The target was phosphoribosyl-ATP pyrophosphatase.

Target sequence: MPEDDVLNRLMSEIHNKAAQLPEKSYTTHLIRGGVEKMGAKILEEAAEVVDAAEKSTASDNDHLVYEACDVLYHLWVLLGSRGVTVDDLRRELQRREGTSGLEEKASRKAPDAT

Starting nanobody sequence: EVQLLESGGGEVQPGGSLRLSCAASGFTSEYSTLSWYRQAPGKQREWVSTIDFIDEIYYAESVKGRFTISRDNAKNTLYLQMSSLRAEDTAVYYCAKVKPFYYRGSGYVSSWGQGTLVTVKP

Computed backbone of the complex, before any changes:
């Protein structure tokens, strides 16, 4: 419904572009560059978010939000090129809401018997 | 940190030529959208030229045919070759990194250089 419309629409657009690979599209350019290029862009944009946060004030986060959306876009491109959906992300986060980090680690790792 | 450092400004006669350079660091200029802007005394900063992430090139009407934008990805450097210079081209020239609005093809300037002065003598 309304709370996930834009994030779902962005992922759907990326799925469409991954299937069609339209020419002169920035998204197509990223996808054709592979995980190496998409990953490099995610890391570059993440560093710019950190820079923006260091320069933001408590009452003025507009630039920080703008930079954060650049990270989200580039992350969505990598995830969407692999067929990941927003619902996949929601299911994982919902799973974490019902399980503490310490409980999960204990259940995934047996004690060292050696 | 993103840094853009312009150079190559100076004084020139009408009809003359100059080549501006913009050394980029903190990001890879290849696959980036980079632009030149200029600001004449007492005027607002105006767009001059753009080279986008797939090397498509755009010019403001006032400079079309006289200015040539290019980049050297091995040197991480953007250039503006200016020719047939006129008094109206006198301005501080700024290098800019542009981030696209990924839906619409337009963008915003995320980083500015400090500028280099070009003066076309009367």
């Amino acid at each position: 419904m309304p709370e996930d419309d834009v994030l779902n629409r962005l992922m759907s657009e990326i799925h469409n572009k991954a299937a069609q690979l339209p020419e002169k599209s920035y998204t197509t350019h990223l996808i054709r560059g592979g995980v190496e290029k998409m990953g490099a862009k995610i890391l570059e944009e993440a560093a710019e978010v950190v820079d923006a946060a260091e320069k933001s004030t408590a009452s003025d986060n507009d630039h920080l939000v703008y930079e954060a959306c650049d990270v989200l876009y580039h992350l969505w491109v990598l995830l969407g090129s692999r067929g990941v959906t927003v619902d996949d992300l929601r299911r994982e986060l919902q799973r974490r809401e019902g399980t503490s980090g310490l409980e999960e680690k204990a259940s995934r790792k047996a004690p060292d018997a050696t | 940190e993103v840094q853009l450092l312009e150079s190559g400004g100076g004084e020139v006669q009408p009809g003359g030529s100059l080549r501006l350079s913009c050394a980029a660091s903190g990001f890879t200029s290849e696959y980036s959208t980079l632009s030149w802007y200029r600001q004449a005394p007492g005027k607002q900063r105006e767009w001059v030229s753009t080279i986008d992430f797939i090397d498509e090139i755009y010019y403001a009407e006032s400079v079309k045919g006289r200015f040539t934008i290019s980049r050297d990805n091995a040197k991480n450097t953007l250039y503006l070759q200016m020719s047939s210079l006129r008094a109206e081209d006198t301005a501080v020239y700024y290098c800019a990194k542009v981030k696209p609005f990924y839906y619409r093809g337009s963008g915003y300037v995320s980083s500015w250089g400090q500028g280099t002065l070009v003066t076309v003598k009367p």

All structures and effects on binding described here are a computer model's presumably reasonable estimates; none was measured.

## Variant 1

The first variant combined F101Y, Y102G and Y108E in CDR3 (numbering runs sequentially along each chain). Binder Phe101 and Tyr108 had rested against target Tyr66, with Tyr108 also hydrogen-bonding to target Asp70, while binder Tyr102 lay among target Tyr26, Asp70, Tyr73 and His74. The modelled interface deteriorated, and the starting design remained the incumbent, the best so far. No reliable binding geometry emerged, perhaps because two contacting rings had been removed.

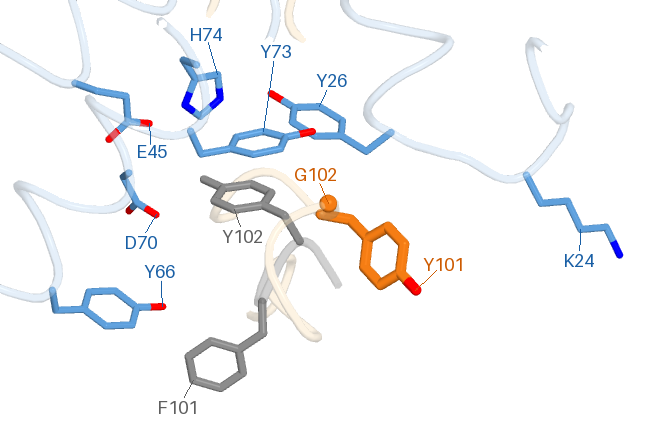
Y102G and F101Y near target Tyr26, Tyr66 and Tyr73, with old side chains gray, new ones orange and target residues blue. The close-ups each come from a single predicted structure, whose polar contacts are dashed; some don't hold up in repeat predictions, and the text doesn't count them.

## Variant 2

Y31D, F53H and Y102V altered all three CDRs. Binder Tyr31 had touched target His29 and Lys37, Phe53 had covered target Ser25, Tyr26 and His29, and Tyr102 adjoined target Tyr73. Predicted affinity was lower. The binder could not be placed with confidence, so no single change could be blamed.

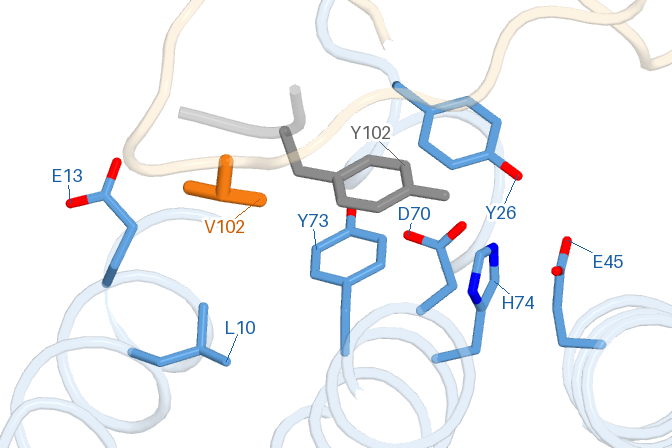
Y102V beside target Tyr26, Asp70, Tyr73 and His74.

## Variant 3

Next came F53L, E56Q, K97N and F101Y. The two rings had contacted target Tyr26 and Tyr66, respectively. Binder Glu56 had formed a salt bridge with target Lys24, as had Lys97 with target Glu44 and Glu48. The modelled interface deteriorated. Its geometry was uncertain, but neutralizing paired charges plausibly contributed.

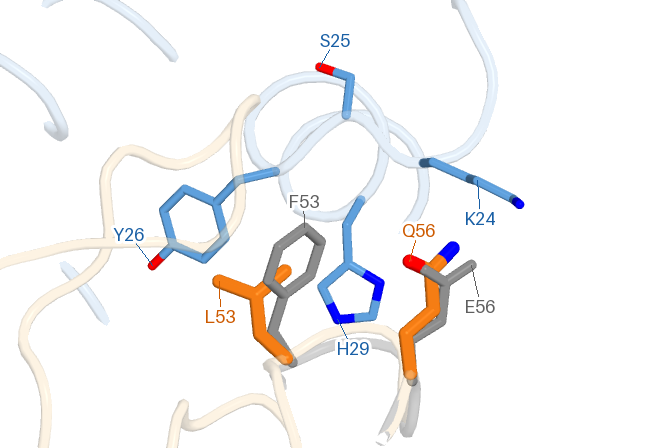
F53L and E56Q, overlaid on the incumbent's pose, near target Lys24, Tyr26 and His29.

## Variant 4

This variant carried K99D, Y102V and S110L. Binder Lys99 had paired with target Glu45, Glu48, Glu67 and Asp70, Tyr102 adjoined target Tyr73, and Ser110 grazed target Glu67. The result was lower predicted affinity, with no dependable pose. An aspartate facing that acidic cluster would probably be repelled, although it was not tested alone.

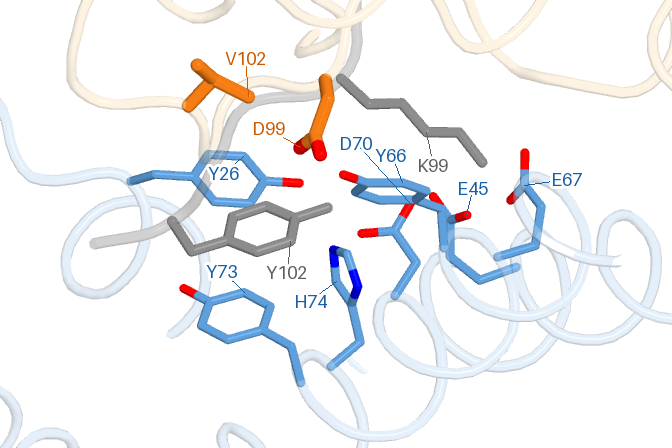
K99D and Y102V with target Glu45, Glu67, Asp70 and Tyr73.

## Variant 5

F53Y and F101Y added hydroxyls to the rings lying against target Tyr26 and Tyr66, respectively. Predicted affinity was essentially unchanged, and the incumbent stayed. Binder Tyr53 kept its packing and hydrogen-bonded to the backbone of target Tyr26. However, binder Tyr101 had no steady contact and Ile54 left target Lys24, so gains and losses may have cancelled.

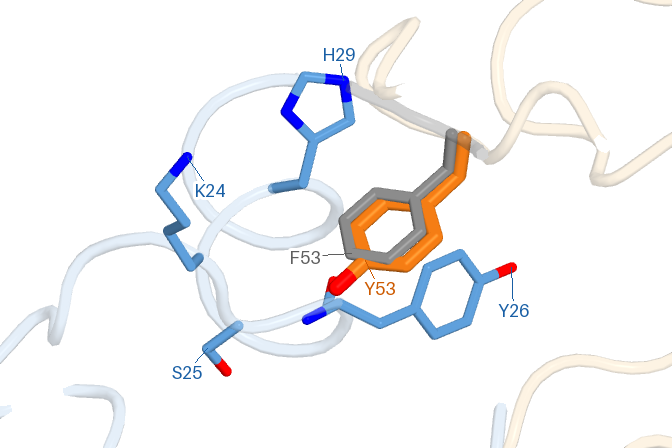
F53Y beside target Ser25, Tyr26 and His29.

## Variant 6

F27Y changed a CDR1 ring resting on target Glu44, and F53I changed the CDR2 ring over target Ser25, Tyr26 and His29. The modelled interface deteriorated, leaving no trustworthy contacts to inspect. Branched isoleucine may have matched that surface less well than a flat ring.

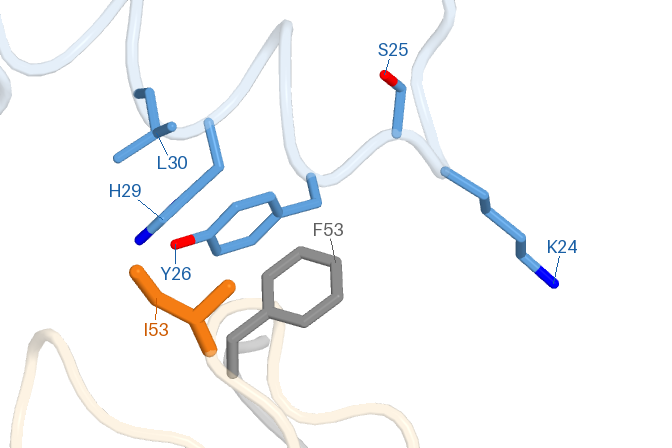
F53I near target Ser25, Tyr26 and His29.

## Variant 7

F27L, K99V, Y102R and Y108H replaced side chains that had met the target at Glu44, the acidic cluster, the Tyr73 patch and Tyr66, respectively. Predicted affinity fell below the incumbent's. No clear pose emerged, and lost salt bridges and lost aromatic packing were both plausible causes.

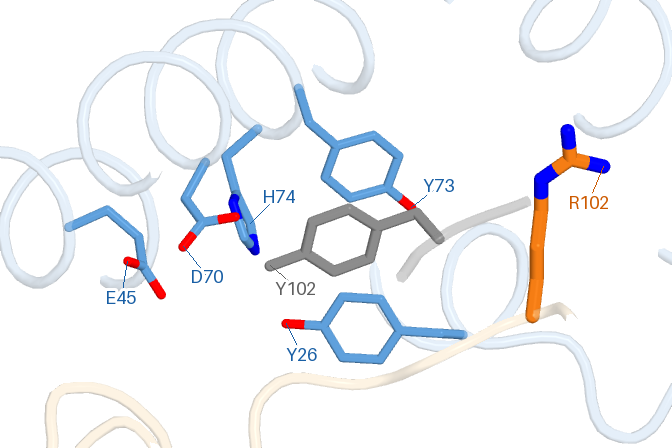
Y102R, overlaid on the incumbent's pose, near target Tyr26, Asp70 and Tyr73.

## Variant 8

Y31D and F53Y returned, together with R104D. Binder Tyr31 had leaned on target His29 and Lys37, and Phe53 on the target's Tyr26 region, whereas Arg104 had no steady partner. The modelled interface improved, making this variant the incumbent.

Binder Asp31 hydrogen-bonded to target His29 and formed a salt bridge with target Lys37, while Tyr53 bonded to the backbone of target Ser25 and Tyr26. Elsewhere, binder Glu1 paired with target Lys55, and Tyr102 lost some packing. The new polar contacts probably helped, though none was isolated. Y31D had also appeared in variant 2, showing that a rejected combination does not condemn each of its changes.

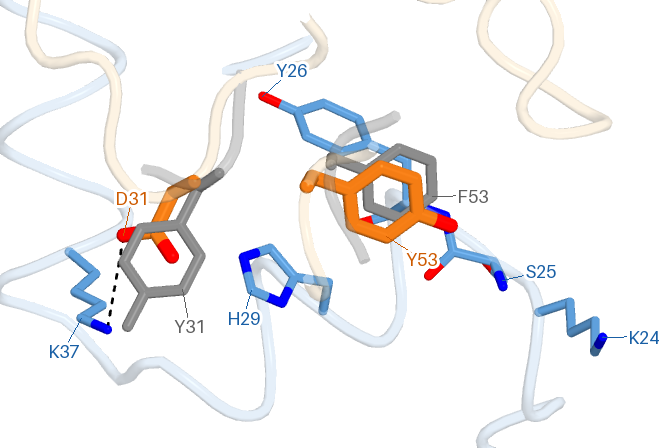
F53Y and Y31D with target Ser25, Tyr26, His29 and Lys37.

## Variant 9

F27K replaced the ring on target Glu44, and Y108L removed a hydroxyl bonded to target Asp70. Predicted affinity was lower, and the binder's placement became uncertain. Any attraction between the lysine and nearby target acids apparently failed to offset what was removed.

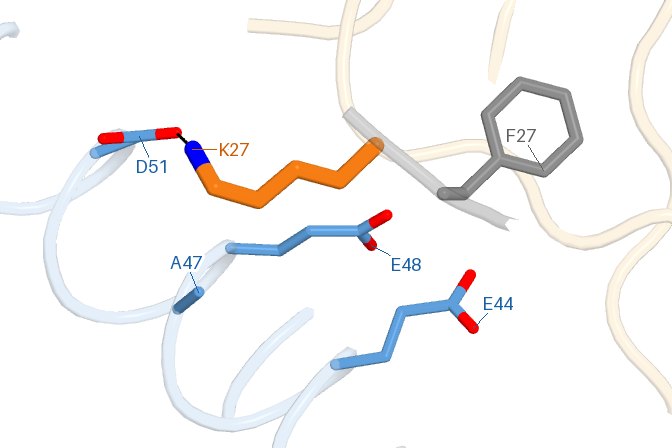
F27K near target Glu44, Glu48 and Asp51.

## Variant 10

S29L, F101Y and S106A altered positions with no steady target contact in the incumbent. Predicted affinity stayed about level, and the changes were dropped. The new side chains found no partners either, which probably explained the result, although binder Asp31 gained packing against target Lys37.

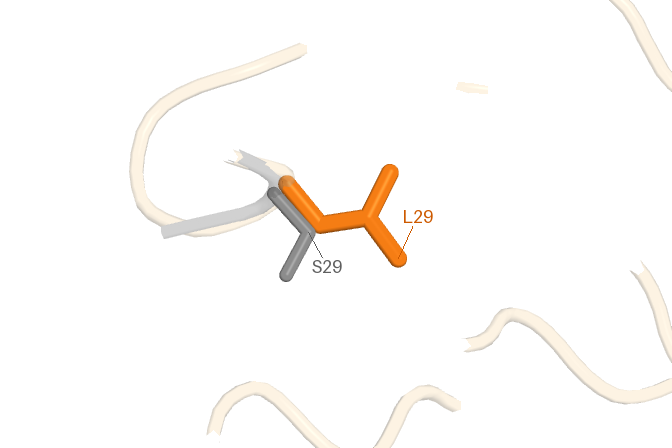
S29L, with no target residue close enough to be drawn.

## Variant 11

T28S and I54E changed a CDR1 residue grazing target Glu44 and a CDR2 residue resting on target His29. Predicted affinity was higher, and both changes were carried forward. The backbone of binder Ser28 hydrogen-bonded to target Glu44, while Glu54 only brushed target Lys24 and His29. The new bond or a favorable charge near the lysine may have been responsible.

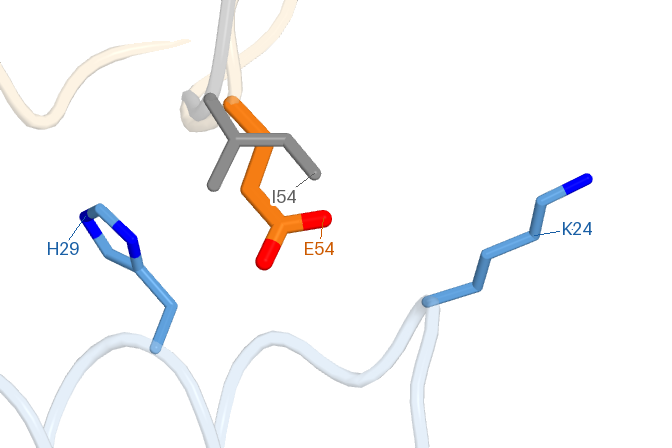
I54E beside target Lys24 and His29.

## Variant 12

D31Q and Y53H changed residues that had hydrogen-bonded to target His29 and the backbone of target Tyr26, respectively. The modelled interface deteriorated sharply, and no credible pose remained. Glutamine lacked the charge to pair with target Lys37, and histidine lacked tyrosine's reach; either could have mattered.

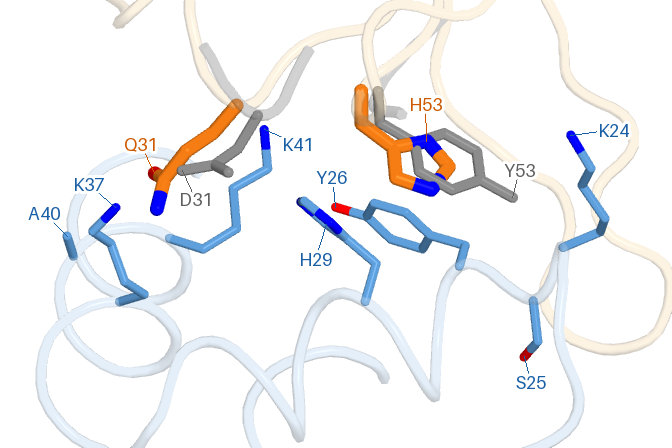
Y53H and D31Q near target Tyr26, His29 and Lys37.

## Variant 13

F27N and Y53P replaced the rings on target Glu44 and on target Ser25, Tyr26 and His29. Predicted affinity was far lower. The complex could not be modelled reliably, but losing both aromatic surfaces was a likely cause, and proline may also have distorted CDR2.

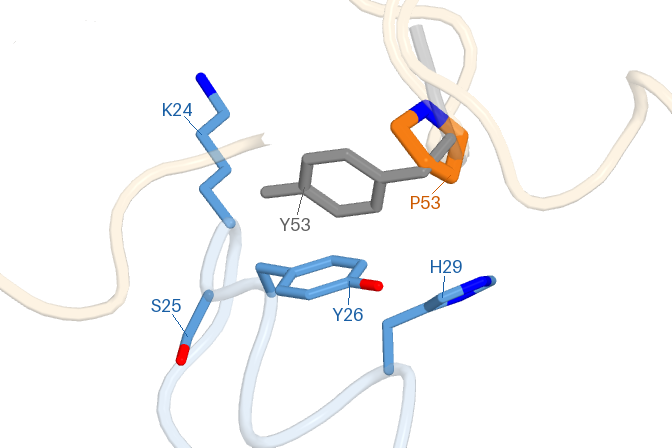
Y53P beside target Ser25, Tyr26 and His29.

## Variant 14

F27Y was paired with Y102R. Binder Phe27 had touched target Glu44, while Tyr102 had nestled among target Tyr26, Tyr73 and His74 and hydrogen-bonded to target Asp70. The modelled interface deteriorated. Binder Tyr27 preserved its packing and Ser32 gained a hydrogen bond to target Lys41, but Arg102 made no lasting contact. This pointed to the loss of the ring at 102 as the likelier cause.

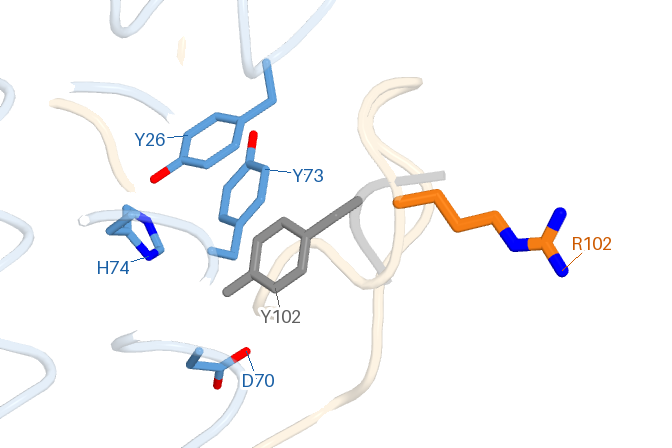
Y102R with target Tyr26, Asp70, Tyr73 and His74.

## Variant 15

This variant combined E54S, K97R and Y108V. Binder Glu54 had brushed target Lys24 and His29, Lys97 had bridged target Glu44 and Glu48, and Tyr108 had engaged target Tyr66 and Asp70. Predicted affinity hardly moved, so the incumbent stood. Binder Arg97 kept the bridges but approached the like charge of target Lys41, and Val108 only skimmed target Tyr66. Gains elsewhere, including hydrogen bonds to target Ser25, may have compensated.

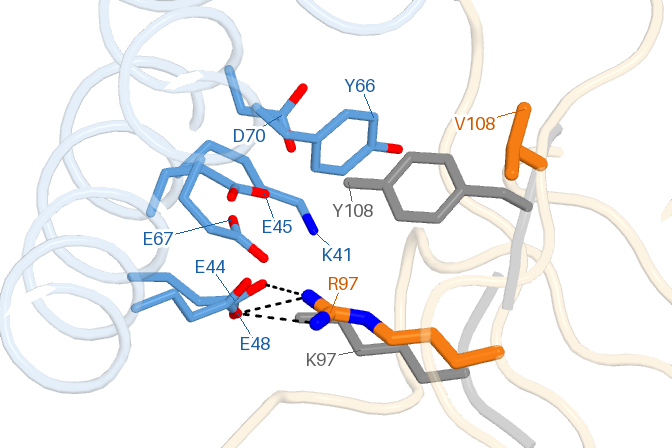
K97R and Y108V near target Lys41, Glu44, Glu48 and Tyr66.

## Variant 16

P100H and F101Y changed CDR3 neighbors that had lain against target Tyr26 and Tyr66, respectively. The modelled interface improved, giving a new incumbent. Binder His100 had no steady contact and Tyr101 scarcely reached target Tyr66, so their contacts did not explain the gain. The effect may have been indirect, since binder Tyr102 now met target Leu10 and binder Glu1 met target Asp51.

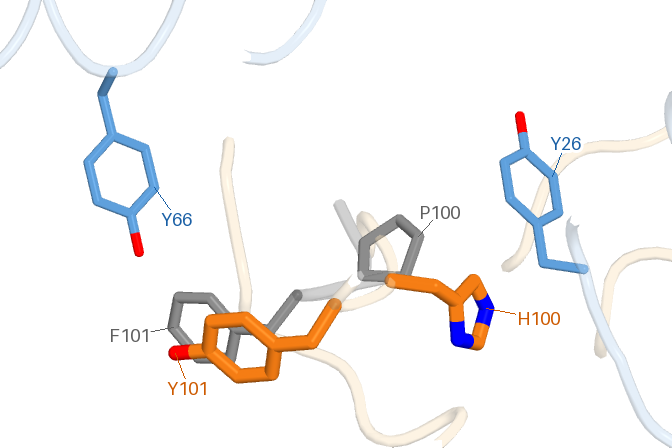
P100H and F101Y beside target Tyr26 and Tyr66.

## Variant 17

S32T, E56R, Y102W and Y108R came together. Binder Ser32 had hydrogen-bonded to target Lys41, and Glu56 had grazed target Lys24. Binder Tyr102 had touched target Leu10 and Tyr73 and bonded to target Lys17, Cys69 and Asp70, while Tyr108 engaged target Tyr66 and Asp70. Predicted affinity was higher, and the variant became the incumbent.

Binder Trp102 spread across target Leu10, Glu13 and Tyr73. Thr32 retained the bond to target Lys41, Arg56 lay against target Lys24, and Arg108 merely brushed target Tyr66. Binder Glu54 also gained a hydrogen bond to target His29. The broader ring of tryptophan may have repaid the lost hydrogen bonds, but its contribution could not be separated.

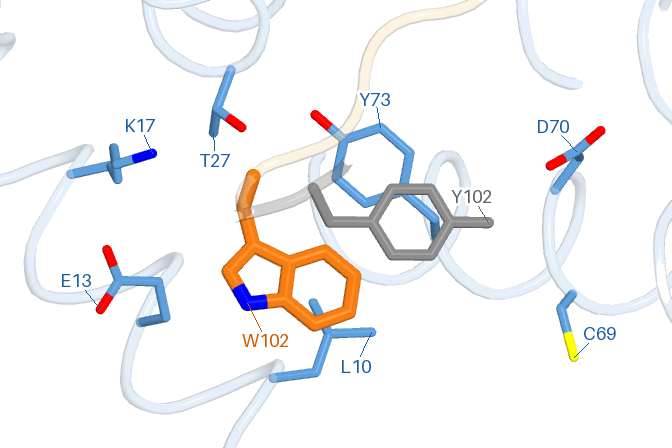
Y102W among target Leu10, Glu13, Lys17 and Tyr73.

## Variant 18

T32W, R56D and Y101K replaced residues that had, respectively, bonded to target Lys41, rested on target Lys24 and grazed target Tyr66. The modelled interface deteriorated greatly. Binder Trp32 contacted target Lys41 and Glu44, Asp56 paired with target Lys24, and Lys101 remained peripheral. Yet the pose shifted, separating binder Val2 from target Glu48 and binder Asp31 from target His29. Bulk at position 32 may have displaced the binder at a cost that the new contacts could not recover.

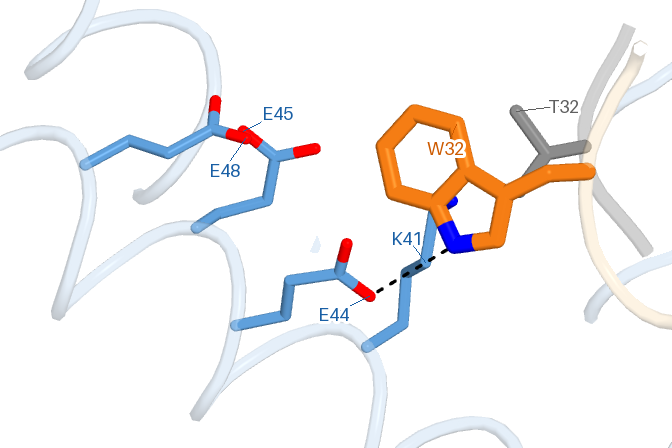
T32W near target Lys41, Glu44, Glu45 and Glu48.

## Variant 19

This variant introduced E30D, Y58D, K97R and S106A. Binder Glu30 had paired with target Lys37, and Lys97 with target Glu44 and Glu48; binder Tyr58 and Ser106 had no steady partners. Predicted affinity was higher, and the changes were kept.

Binder Asp30 preserved its salt bridge, Arg97 paired only with target Glu48, and Asp58 and Ala106 remained unengaged. These contacts offered no explanation. The benefit may have come through binder Asp104, which gained a salt bridge to target Lys17 and a hydrogen bond to target Ser25.

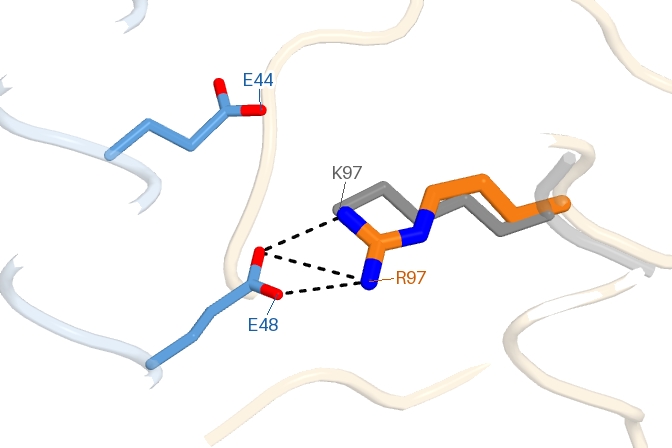
K97R beside target Glu44 and Glu48.

## The final design

Variant 19 was the best overall, with a confidently modelled interface and far higher predicted affinity than the starting design.

Final sequence: EVQLLESGGGEVQPGGSLRLSCAASGFSSDDTTLSWYRQAPGKQREWVSTIDYEDRIDYAESVKGRFTISRDNAKNTLYLQMSSLRAEDTAVYYCARVKHYWYDGAGRVSSWGQGTLVTVKP

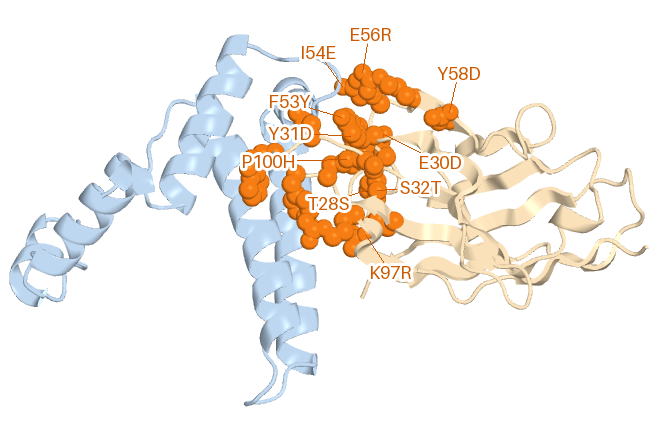
The final complex, with the target pale blue, the binder pale orange and side chains that differ from the start as orange spheres.

## What the predictions favored

The predictions favored large aromatic side chains at two binder positions. At 53, tyrosine covered target Ser25, Tyr26 and His29 while bonding to the backbone. At 102, tyrosine or tryptophan suited the surface around target Leu10 and Tyr73. Binder Phe27, against target Glu44, also persisted in every incumbent.

Complementary charges surrounded these rings. Binder Lys99 and a lysine or arginine at 97 faced the target's acidic cluster, while binder acids at 30 and 31 met target Lys37 and one at 104 met target Lys17. Small polar residues at binder 28 and 32 accommodated hydrogen bonds to target Glu44 and Lys41. Binder Tyr101 eventually bonded to target Tyr66 and Asp70, although its contacts depended on the surrounding sequence.

The predictions argued against smaller or nonaromatic replacements at binder 27, 53 and 102, loss of positive charge at 97 or 99, and bulk at 32. Because every variant combined changes, each of these preferences remained an inference.